Student: What is the target, and where does the antibody sit on it?

Tutor: It is an SCP-2 sterol transfer family protein, possibly just one domain, from a Candidatus Lokiarchaeota archaeon. The site is a mostly helical surface near its C-terminal end, with adjoining loops and a bit of strand.

Student: Here is the target: MVDAELIKQLIELRDKEKREAKDALTLFGIYKELVKDIEEVKEELDDMDEIIIQNNYTDADFKYWVKLGNGKFDVGQGEASDPSVIMNADTETWSGLGSGDIDATSAYMAGDLSIEGNLQDAMAYGEVLDLIRDFIEDLEE

And the starting antibody Fv: VH: QVQLQESGPGLVAPSQSLSITCTVSGFSPSNAVDNWVRQPPGKGLEWLGMILADGSTFYNSALKSRLSISKDNSKSQVFLKMNSLHTDDTARYYCARNEGAPGLYWGQGTTLTVSS VL: DIVLTQSPASLSASVGETVTITCRASGNIKNSLAWYQQKQGKSPQLLVYYASRLADGVPSRFSGSGSGTQYSLKINSLQPDDFGSYYCQHPSNWQMTFGGGTKLEIK

In silico complex, binder last:
């Protein structure tokens, strides 16, 4: 059963008018708790080796990482020591990617999102995020 | 300014294999994505597949079982292989590169005719 | 997989006219749509990306619009050099899809 307080926090974050880079930590902190209740995501995380995604903002002094796989999903501020993938984008692009308003393939092709390292790991990360967003979309009906 | 040039066999019999080479000159960014696109005579564009900077490949699902894309970075070359050719594989074959900016840079294409 | 359906398949128009070509996607593509022009015997060239942004060097008489599943390319004041074929294209989920094309012929 999904915690109603998490859903409230998610809605508050999505309704926020002023985008800030550190809102990503709040969002992914919510995701970390939500995935415990999402069977499709738990199955995906169990089926994949751990990968480490480094996310950098090009227009702010802010970085965060996401670790996923081996049944785990975790987030933290700063630089990971050995990331599989480094992704760079500005705040506007990260906001669009997070909300689903910007497709990652389109952003990459347009040069708005740079991806360095293992692209297969970046794709696996994107698939997990899509599963989470689909679950959230179904709840908002 | 990037330039792409395709070279291939021109004429191939049915059931045989196609090998086309795309030679890339000019700049080559670390995030370049190379695509193969074909165009049958008088028809539209059909995407075949792509290869990313790290060697990852993606294919048109309808053709995936017959396609192989590879590259040799030391020679700045991208390769398309297509097996089990049919007469309806007759087309102009293009390589096209995305270089981390909007749009594709296209070669002039090379014509493949599959005829018994 | 997303399918792009262009209409009309062919179009005849006179120099100086304004024409509109449409592209319908089988699902919401969130403005991730490009338009290419292909003159006879030439490679395609980018006109529009992100549904409405003109590529560098493209005359302002070209414009793109739309959202969701419905997109259009408009060409104001047709010039002789505008005749050829036009394709919409969508990149998503590490795939690329082209529309079937619209042939623009001089009347």
């Amino acid at each position: 059963m999904v915690d109603a307080e998490l859903i409230k926090q998610l809605i508050e974050l999505r309704d926020k008018e002023k985008r800030e880079a550190k809102d990503a930590l709040t969002l992914f902190g919510i995701y970390k708790e939500l995935v415990k209740d999402i069977e499709e995501v738990k199955e995906e995380l169990d089926d994949m080796d751990e990968i480490i995604i480094q996310n950098n903002y090009t227009d702010a002094d802010f970085k965060y990482w996401v670790k996923l796989g081996n049944g785990k999903f975790d987030v933290g501020q700063g630089e990971a020591s050995d990331p599989s993938v480094i992704m760079n984008a500005d705040t506007e692009t990260w906001s669009g990617l997070g909300s689903g308003d910007i497709d990652a393939t389109s952003a990459y092709m347009a040069g708005d999102l740079s991806i360095e390292g293992n692209l297969q790991d970046a794709m696996a990360y994107g698939e997990v995020l899509d599963l989470i967003r689909d679950f959230i979309e179904d709840l908002e009906e | 300014q990037v330039q792409l040039q395709e070279s291939g066999p021109g004429l191939v019999a049915p059931s045989q294999s196609l090998s086309i080479t795309c030679t890339v000159s000019g700049f080559s960014p670390s995030n370049a994505v190379d695509n193969w696109v074909r165009q049958p005579p008088g028809k539209g564009l059909e995407w075949l597949g792509m290869i990313l900077a790290d060697g990852s490949t993606f294919y048109n699902s309808a053709l995936k079982s017959r396609l192989s894309i590879s590259k040799d970075n030391s020679k700045s070359q991208v390769f398309l292989k297509m097996n089990s050719l049919h007469t309806d594989d007759t087309a102009r074959y293009y390589c096209a590169r995305n270089e981390g900016a909007p749009g594709l840079y296209w070669g002039q294409g090379t014509t493949l005719t599959v005829s018994s | 997989d997303i399918v792009l359906t262009q209409s009309p398949a062919s179009l005849s128009a006179s120099v100086g006219e304004t024409v509109t070509i449409t592209c319908r996607a089988s699902g919401n593509i969130k403005n991730s749509l490009a338009w290419y022009q292909q003159k006879q015997g030439k490679s395609p060239q980018l006109l529009v990306y992100y549904a409405s942004r003109l590529a560098d060097g493209v005359p302002s008489r070209f414009s793109g619009s739309g959202s969701g599943t419905q997109y259009s390319l408009k060409i104001n004041s047709l010039q002789p050099d505008d005749f050829g074929s036009y394709y919409c294209q969508h990149p998503s989920n590490w795939q690329m899809t082209f529309g079937g094309g619209t042939k623009l012929e001089i009347k």

Tutor: H: and L: mark the binder's heavy and light chains, each numbered sequentially, and unprefixed residues are the target's. All structures and outcomes here are computed, and none has been checked by experiment.

Student: Round one is L:P91Y, in CDR-L3. The proline rests against S106 and hydrogen-bonds to it through its backbone. What happens?

Tutor: The variant is superior by the score and becomes the running best. Tyrosine loses that bond but touches both S106 and M109, whose backbone gains bonds from H:N31 and H:G100. The ring probably suits methionine's flexible, nonpolar side chain.

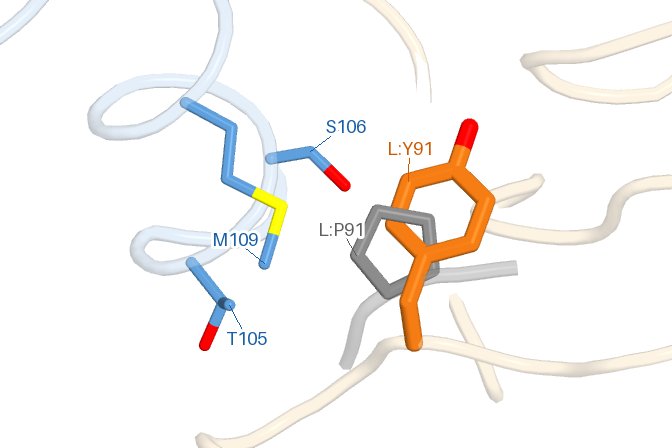
L:P91Y beside T105, S106 and M109, with the old side chain gray, the new one orange and target residues blue. Dashes in these pictures mark polar contacts in a single prediction; the text counts only contacts that most of the models share.

Student: Next is H:V33I in CDR-H1, where valine only grazes Y108 and M109.

Tutor: This is superior by the score, so it is carried forward. Isoleucine settles against both residues, and H:N31 gains a bond to the Y108 backbone. One extra carbon seems to close a small gap.

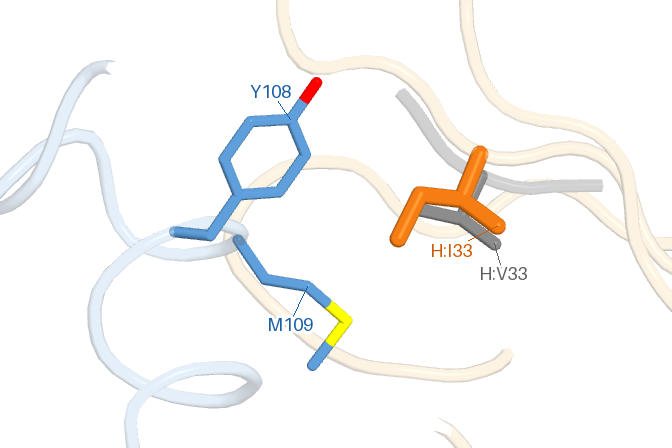
H:V33I with Y108 and M109.

Student: What about L:W94L? This CDR-L3 tryptophan contacts A104, T105, Y108, I115, L119 and M123, and its backbone bonds to T105.

Tutor: By the score it is far inferior. Leucine touches only M109, the antibody shifts, and H:N31 loses its hold on Y108 and M109. A small branched side chain apparently cannot span this largely nonpolar patch as a flat ring does.

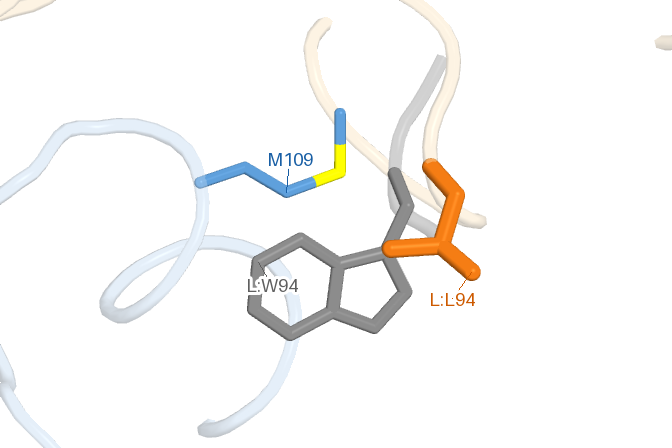
L:W94L with M109.

Student: And L:W94Y, replacing the same tryptophan on that patch?

Tutor: It is inferior by the score, though less severely. The pose moves again, leaving tyrosine on T105, Y108 and M109, away from I115, L119 and M123. Its hydroxyl may be unwelcome among those greasy side chains.

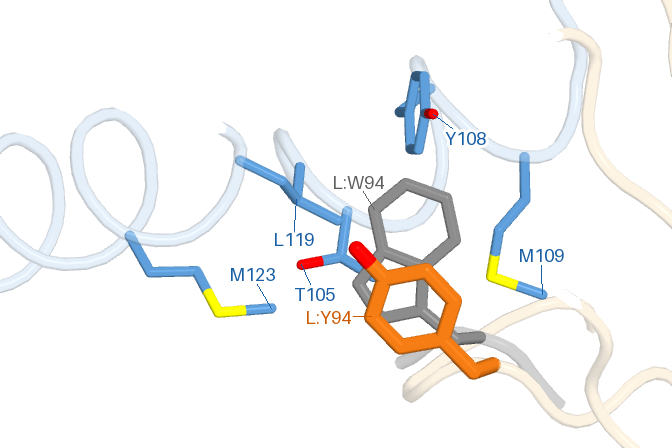
L:W94Y with T105, Y108, M109, L119 and M123.

Student: Now L:K30Y, L:S92G and L:W94F together. The CDR-L1 lysine lies against G100 and D103, the serine bonds to D103, and tryptophan covers its patch.

Tutor: The trio is far inferior by the score. Tyrosine keeps only G100, glycine loses the D103 bond, and phenylalanine retains just T105 and Y108. Removing two polar partners from acidic D103 may hurt, but the three effects cannot be separated.

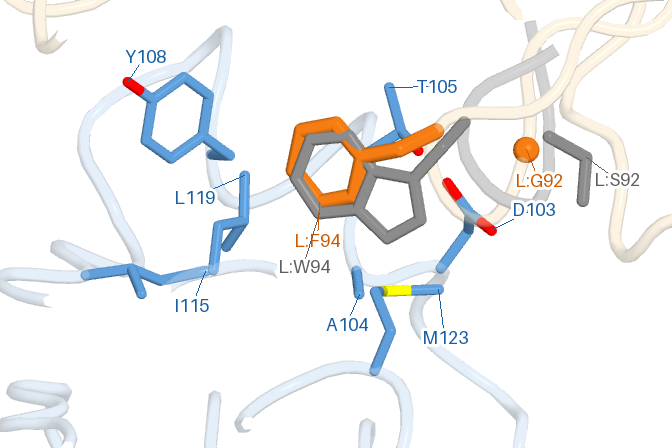
L:W94F and L:S92G with D103, T105, Y108 and neighboring residues.

Student: The next round combines H:N31G, H:L52I and H:A101L. Asparagine touches Y108 and bonds to the Y108 and M109 backbones, leucine contacts Y108 and L119, and alanine brushes M109.

Tutor: That combination is inferior by the score. Glycine gives up both bonds, while the other two positions keep similar contacts. The missing asparagine side chain is the likeliest cause, though it is not isolated.

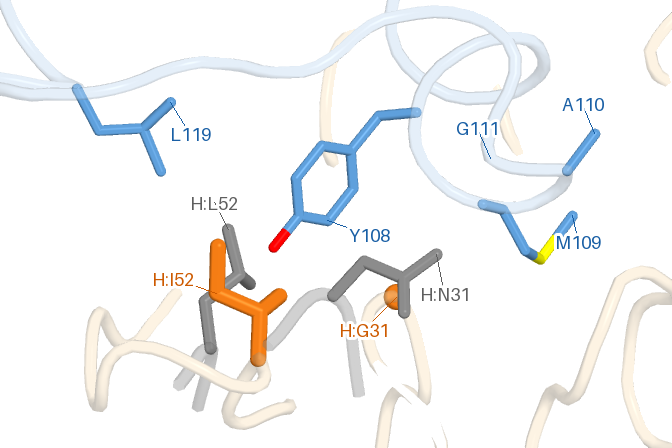
H:N31G and H:L52I with Y108, M109 and L119.

Student: How about H:I33F, H:G100A and L:N93K? Isoleucine sits on Y108 and M109, the CDR-H3 glycine bonds backbone to backbone with M109, and asparagine's backbone bonds to D103 and T105.

Tutor: By the score, the result is far inferior. Phenylalanine loses Y108, alanine loses the M109 bond, and lysine keeps only the T105 bond. Larger side chains may crowd a close fit, but no single one can be blamed.

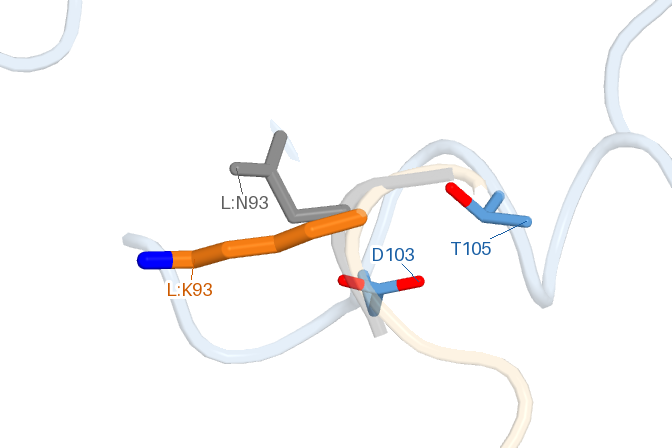
L:N93K with D103 and T105.

Student: Then L:Y50P in CDR-L2, where tyrosine hardly reaches S106.

Tutor: It is inferior by the score. Proline makes no lasting target contact, and L:W94 slips off L119. Proline's rigid backbone might disturb the loop.

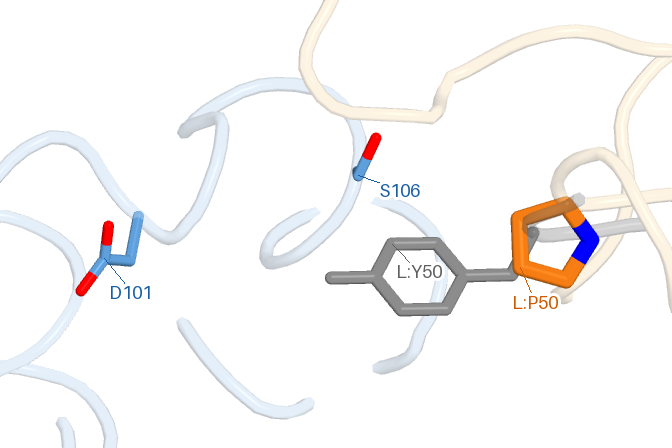
L:Y50P with D101 and S106.

Student: And L:Y50T, at that same lightly touching tyrosine?

Tutor: Threonine is also inferior by the score. It skims I102 and D112, and H:S56 loses L119. Since both replacements fall short, the ring may support its neighbors, but its direct contacts do not explain the losses.

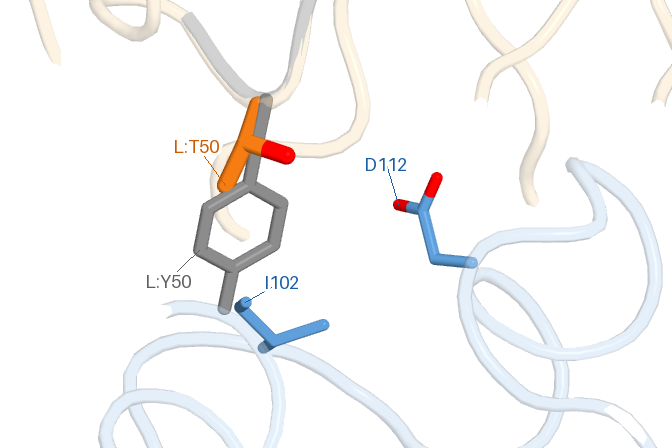
L:Y50T with I102 and D112.

Student: Next come H:S30T, H:N31Y and H:F58V. Serine brushes Y108, asparagine touches Y108 and makes its two bonds, and the CDR-H2 phenylalanine lies on L119 and M123.

Tutor: This set is superior by the score, and all three join the running best. Threonine's backbone bonds to Y108, tyrosine spreads over Y108, M109 and G111, and valine keeps L119. Elsewhere, L:Y91 bonds to T105, and L:K30 forms a salt bridge with D130, though near the like charge of R133. Broad ring contact plausibly makes up for asparagine's bonds, but the credit belongs to the group.

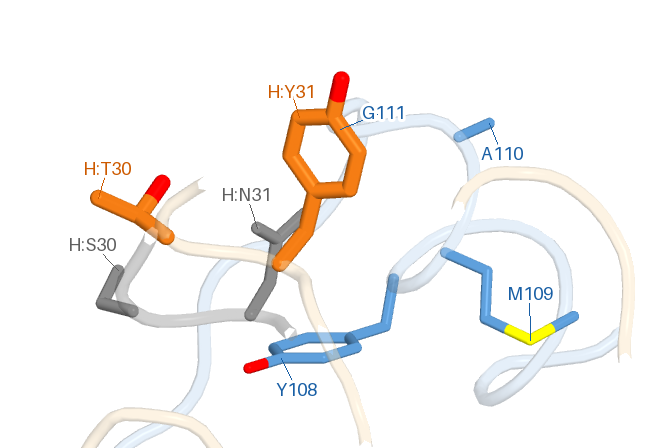
H:N31Y and H:S30T with Y108, M109, A110 and G111.

Student: What of L:K30D, L:W94T and L:Q95R? Lysine has that salt bridge and touches G100 and D103, tryptophan's patch now includes A122, and glutamine contacts M123 and bonds to E127.

Tutor: They are far inferior by the score, with no reliable placement of the antibody, so new contacts cannot be read. Aspartate could repel D103 and D130, and threonine is probably too small for the patch.

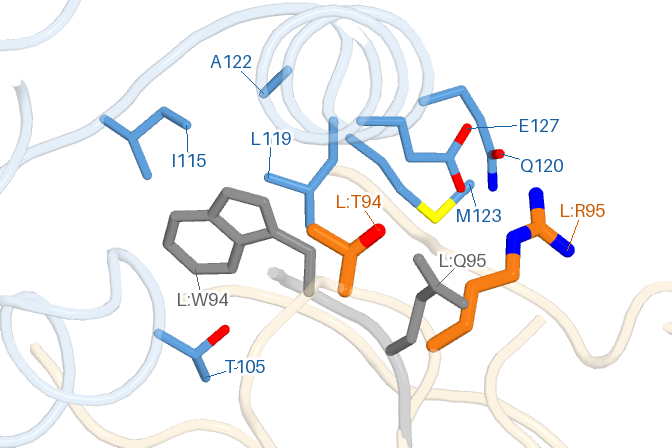
L:W94T and L:Q95R overlaid on the earlier pose, with T105, L119, M123 and E127.

Student: Now H:E99V, H:A101Y and L:W94L. The two CDR-H3 residues only graze M109, while tryptophan fills its usual place.

Tutor: Again the variant is far inferior by the score, and its pose is too uncertain to interpret. L:W94L was costly alone, so it is the natural suspect, although the other mutations may contribute.

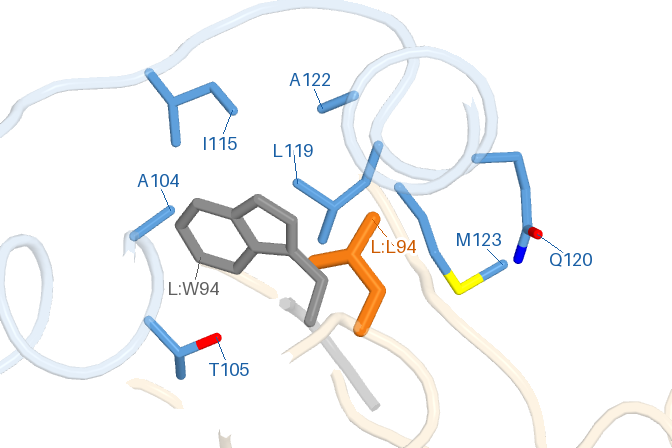
L:W94L overlaid on the earlier pose, with T105, I115, L119 and M123.

Student: And L:Y91R? That tyrosine leans on M109 and bonds to T105 through its backbone.

Tutor: Arginine is inferior by the score. It touches S106 and M109, but the pose shifts, the T105 bond goes, and H:Y31 leaves M109 and G111. A flexible, charged chain seems a poorer neighbor for methionine than a ring.

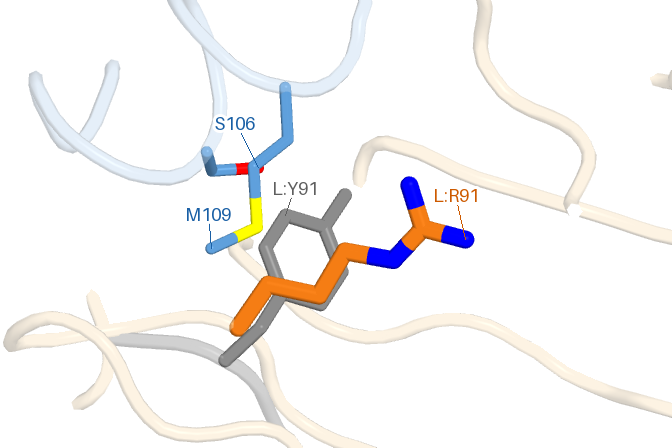
L:Y91R with S106 and M109.

Student: The next round pairs L:W94F with L:M96F. Tryptophan has its broad patch and T105 bond, and methionine scarcely meets T105.

Tutor: The pair is superior by the score and becomes the running best. L:F94 keeps the bond and the whole patch except A122, while L:F96 and L:Y91 press against T105. Phenylalanine at L:94 covered less in round five, so its success probably depends on its surroundings, perhaps including the second ring. Neither mutation is tested alone.

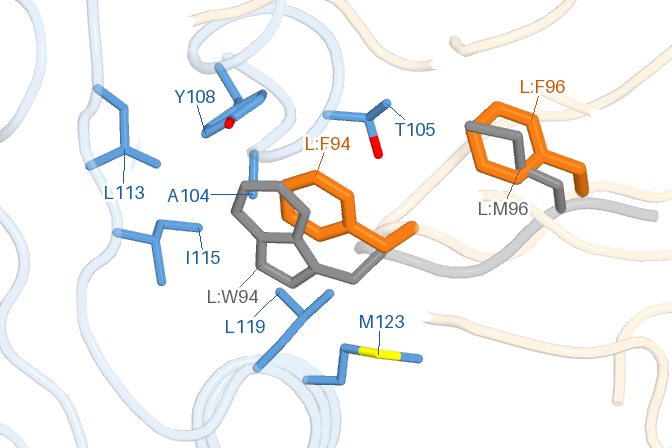
L:W94F and L:M96F with T105, Y108, I115, L119 and M123.

Student: What about H:N98S in CDR-H3, where asparagine touches M109?

Tutor: It is about level by the score, so the running best stands. Serine barely reaches M109, and L:Q95 loses M123 and E127. Those contacts apparently matter little here.

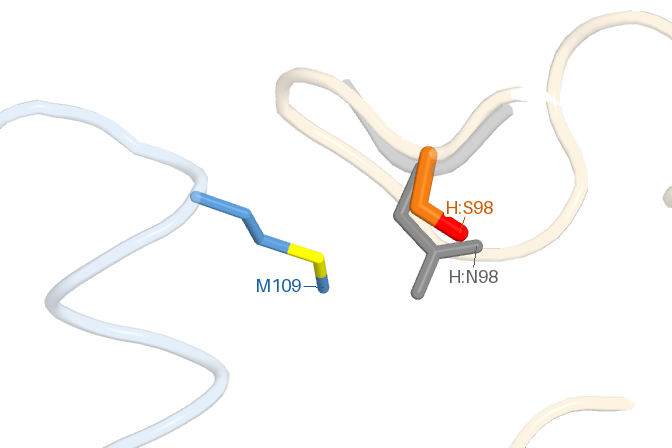
H:N98S with M109.

Student: Then L:K30D, L:Y91G and L:F96M. Lysine now only skims G100, D130 and R133, tyrosine holds T105 and M109, and phenylalanine rests on T105.

Tutor: By the score this is far inferior, and no dependable pose emerges. Removing two rings probably hollows out the interface around T105, and aspartate adds negative charge near acidic residues. Their separate costs are unknown.

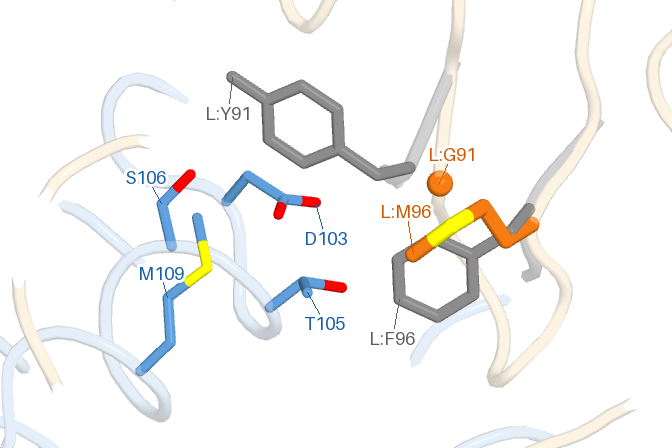
L:Y91G and L:F96M overlaid on the earlier pose, with D103, T105, S106 and M109.

Student: And H:A53S in CDR-H2, where alanine just brushes Y108?

Tutor: The score is essentially unchanged, and the mutation is not kept. Serine brushes Y108 too, so its hydroxyl seems to find no useful partner.

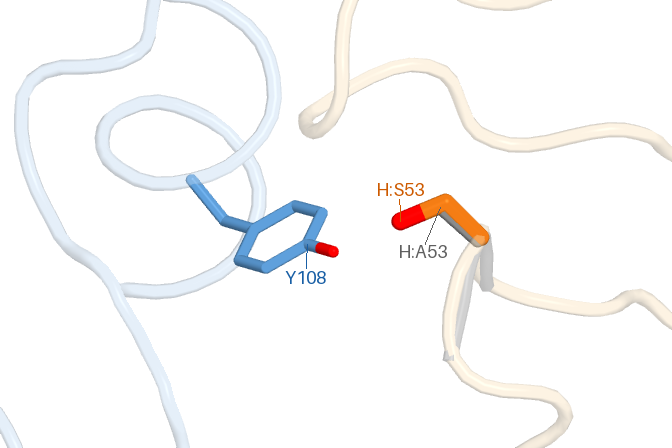
H:A53S with Y108.

Student: Which design is best overall?

Tutor: The one from round fourteen, carrying H:S30T, H:N31Y, H:V33I, H:F58V, L:P91Y, L:W94F and L:M96F. It is far superior to the start by the score, and its interface is predicted with confidence.

Its sequence is: VH: QVQLQESGPGLVAPSQSLSITCTVSGFSPTYAIDNWVRQPPGKGLEWLGMILADGSTVYNSALKSRLSISKDNSKSQVFLKMNSLHTDDTARYYCARNEGAPGLYWGQGTTLTVSS VL: DIVLTQSPASLSASVGETVTITCRASGNIKNSLAWYQQKQGKSPQLLVYYASRLADGVPSRFSGSGSGTQYSLKINSLQPDDFGSYYCQHYSNFQFTFGGGTKLEIK

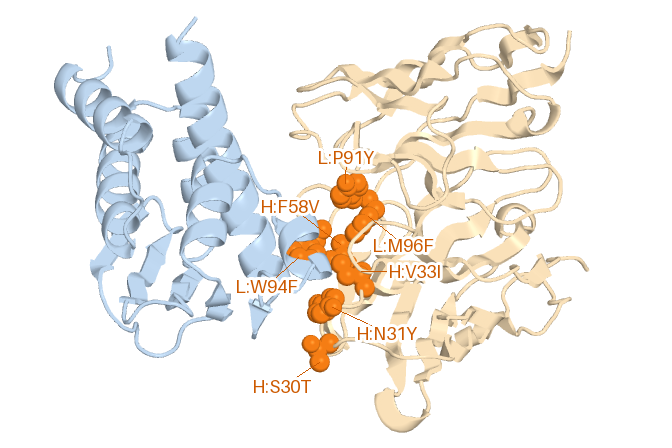
The whole final complex, with the target pale blue, the binder pale orange and side chains that differ from the start as orange spheres.

Student: So what does this target want from a binder?

Tutor: The predictions favor aromatic and other nonpolar side chains around T105, Y108, M109, L119 and M123. CDR-L3 carries much of the interface, with tyrosine at L:91, tryptophan or phenylalanine at L:94, and phenylalanine at L:96 in the best design. On the heavy chain, isoleucine suits H:33, and tyrosine at H:31 fits as part of its group. Hydrogen bonds surround this core, from H:G100 to M109 and from L:S92 and L:N93 to D103.

The predictions disfavor leucine or tyrosine at L:94, arginine at L:91, and proline or threonine at L:50. With less certainty, because the mutations come in groups, they also argue against glycine at contact positions such as H:31, L:91 and L:92, extra bulk at H:33 and H:100, and aspartate at L:30, near the target's acidic residues.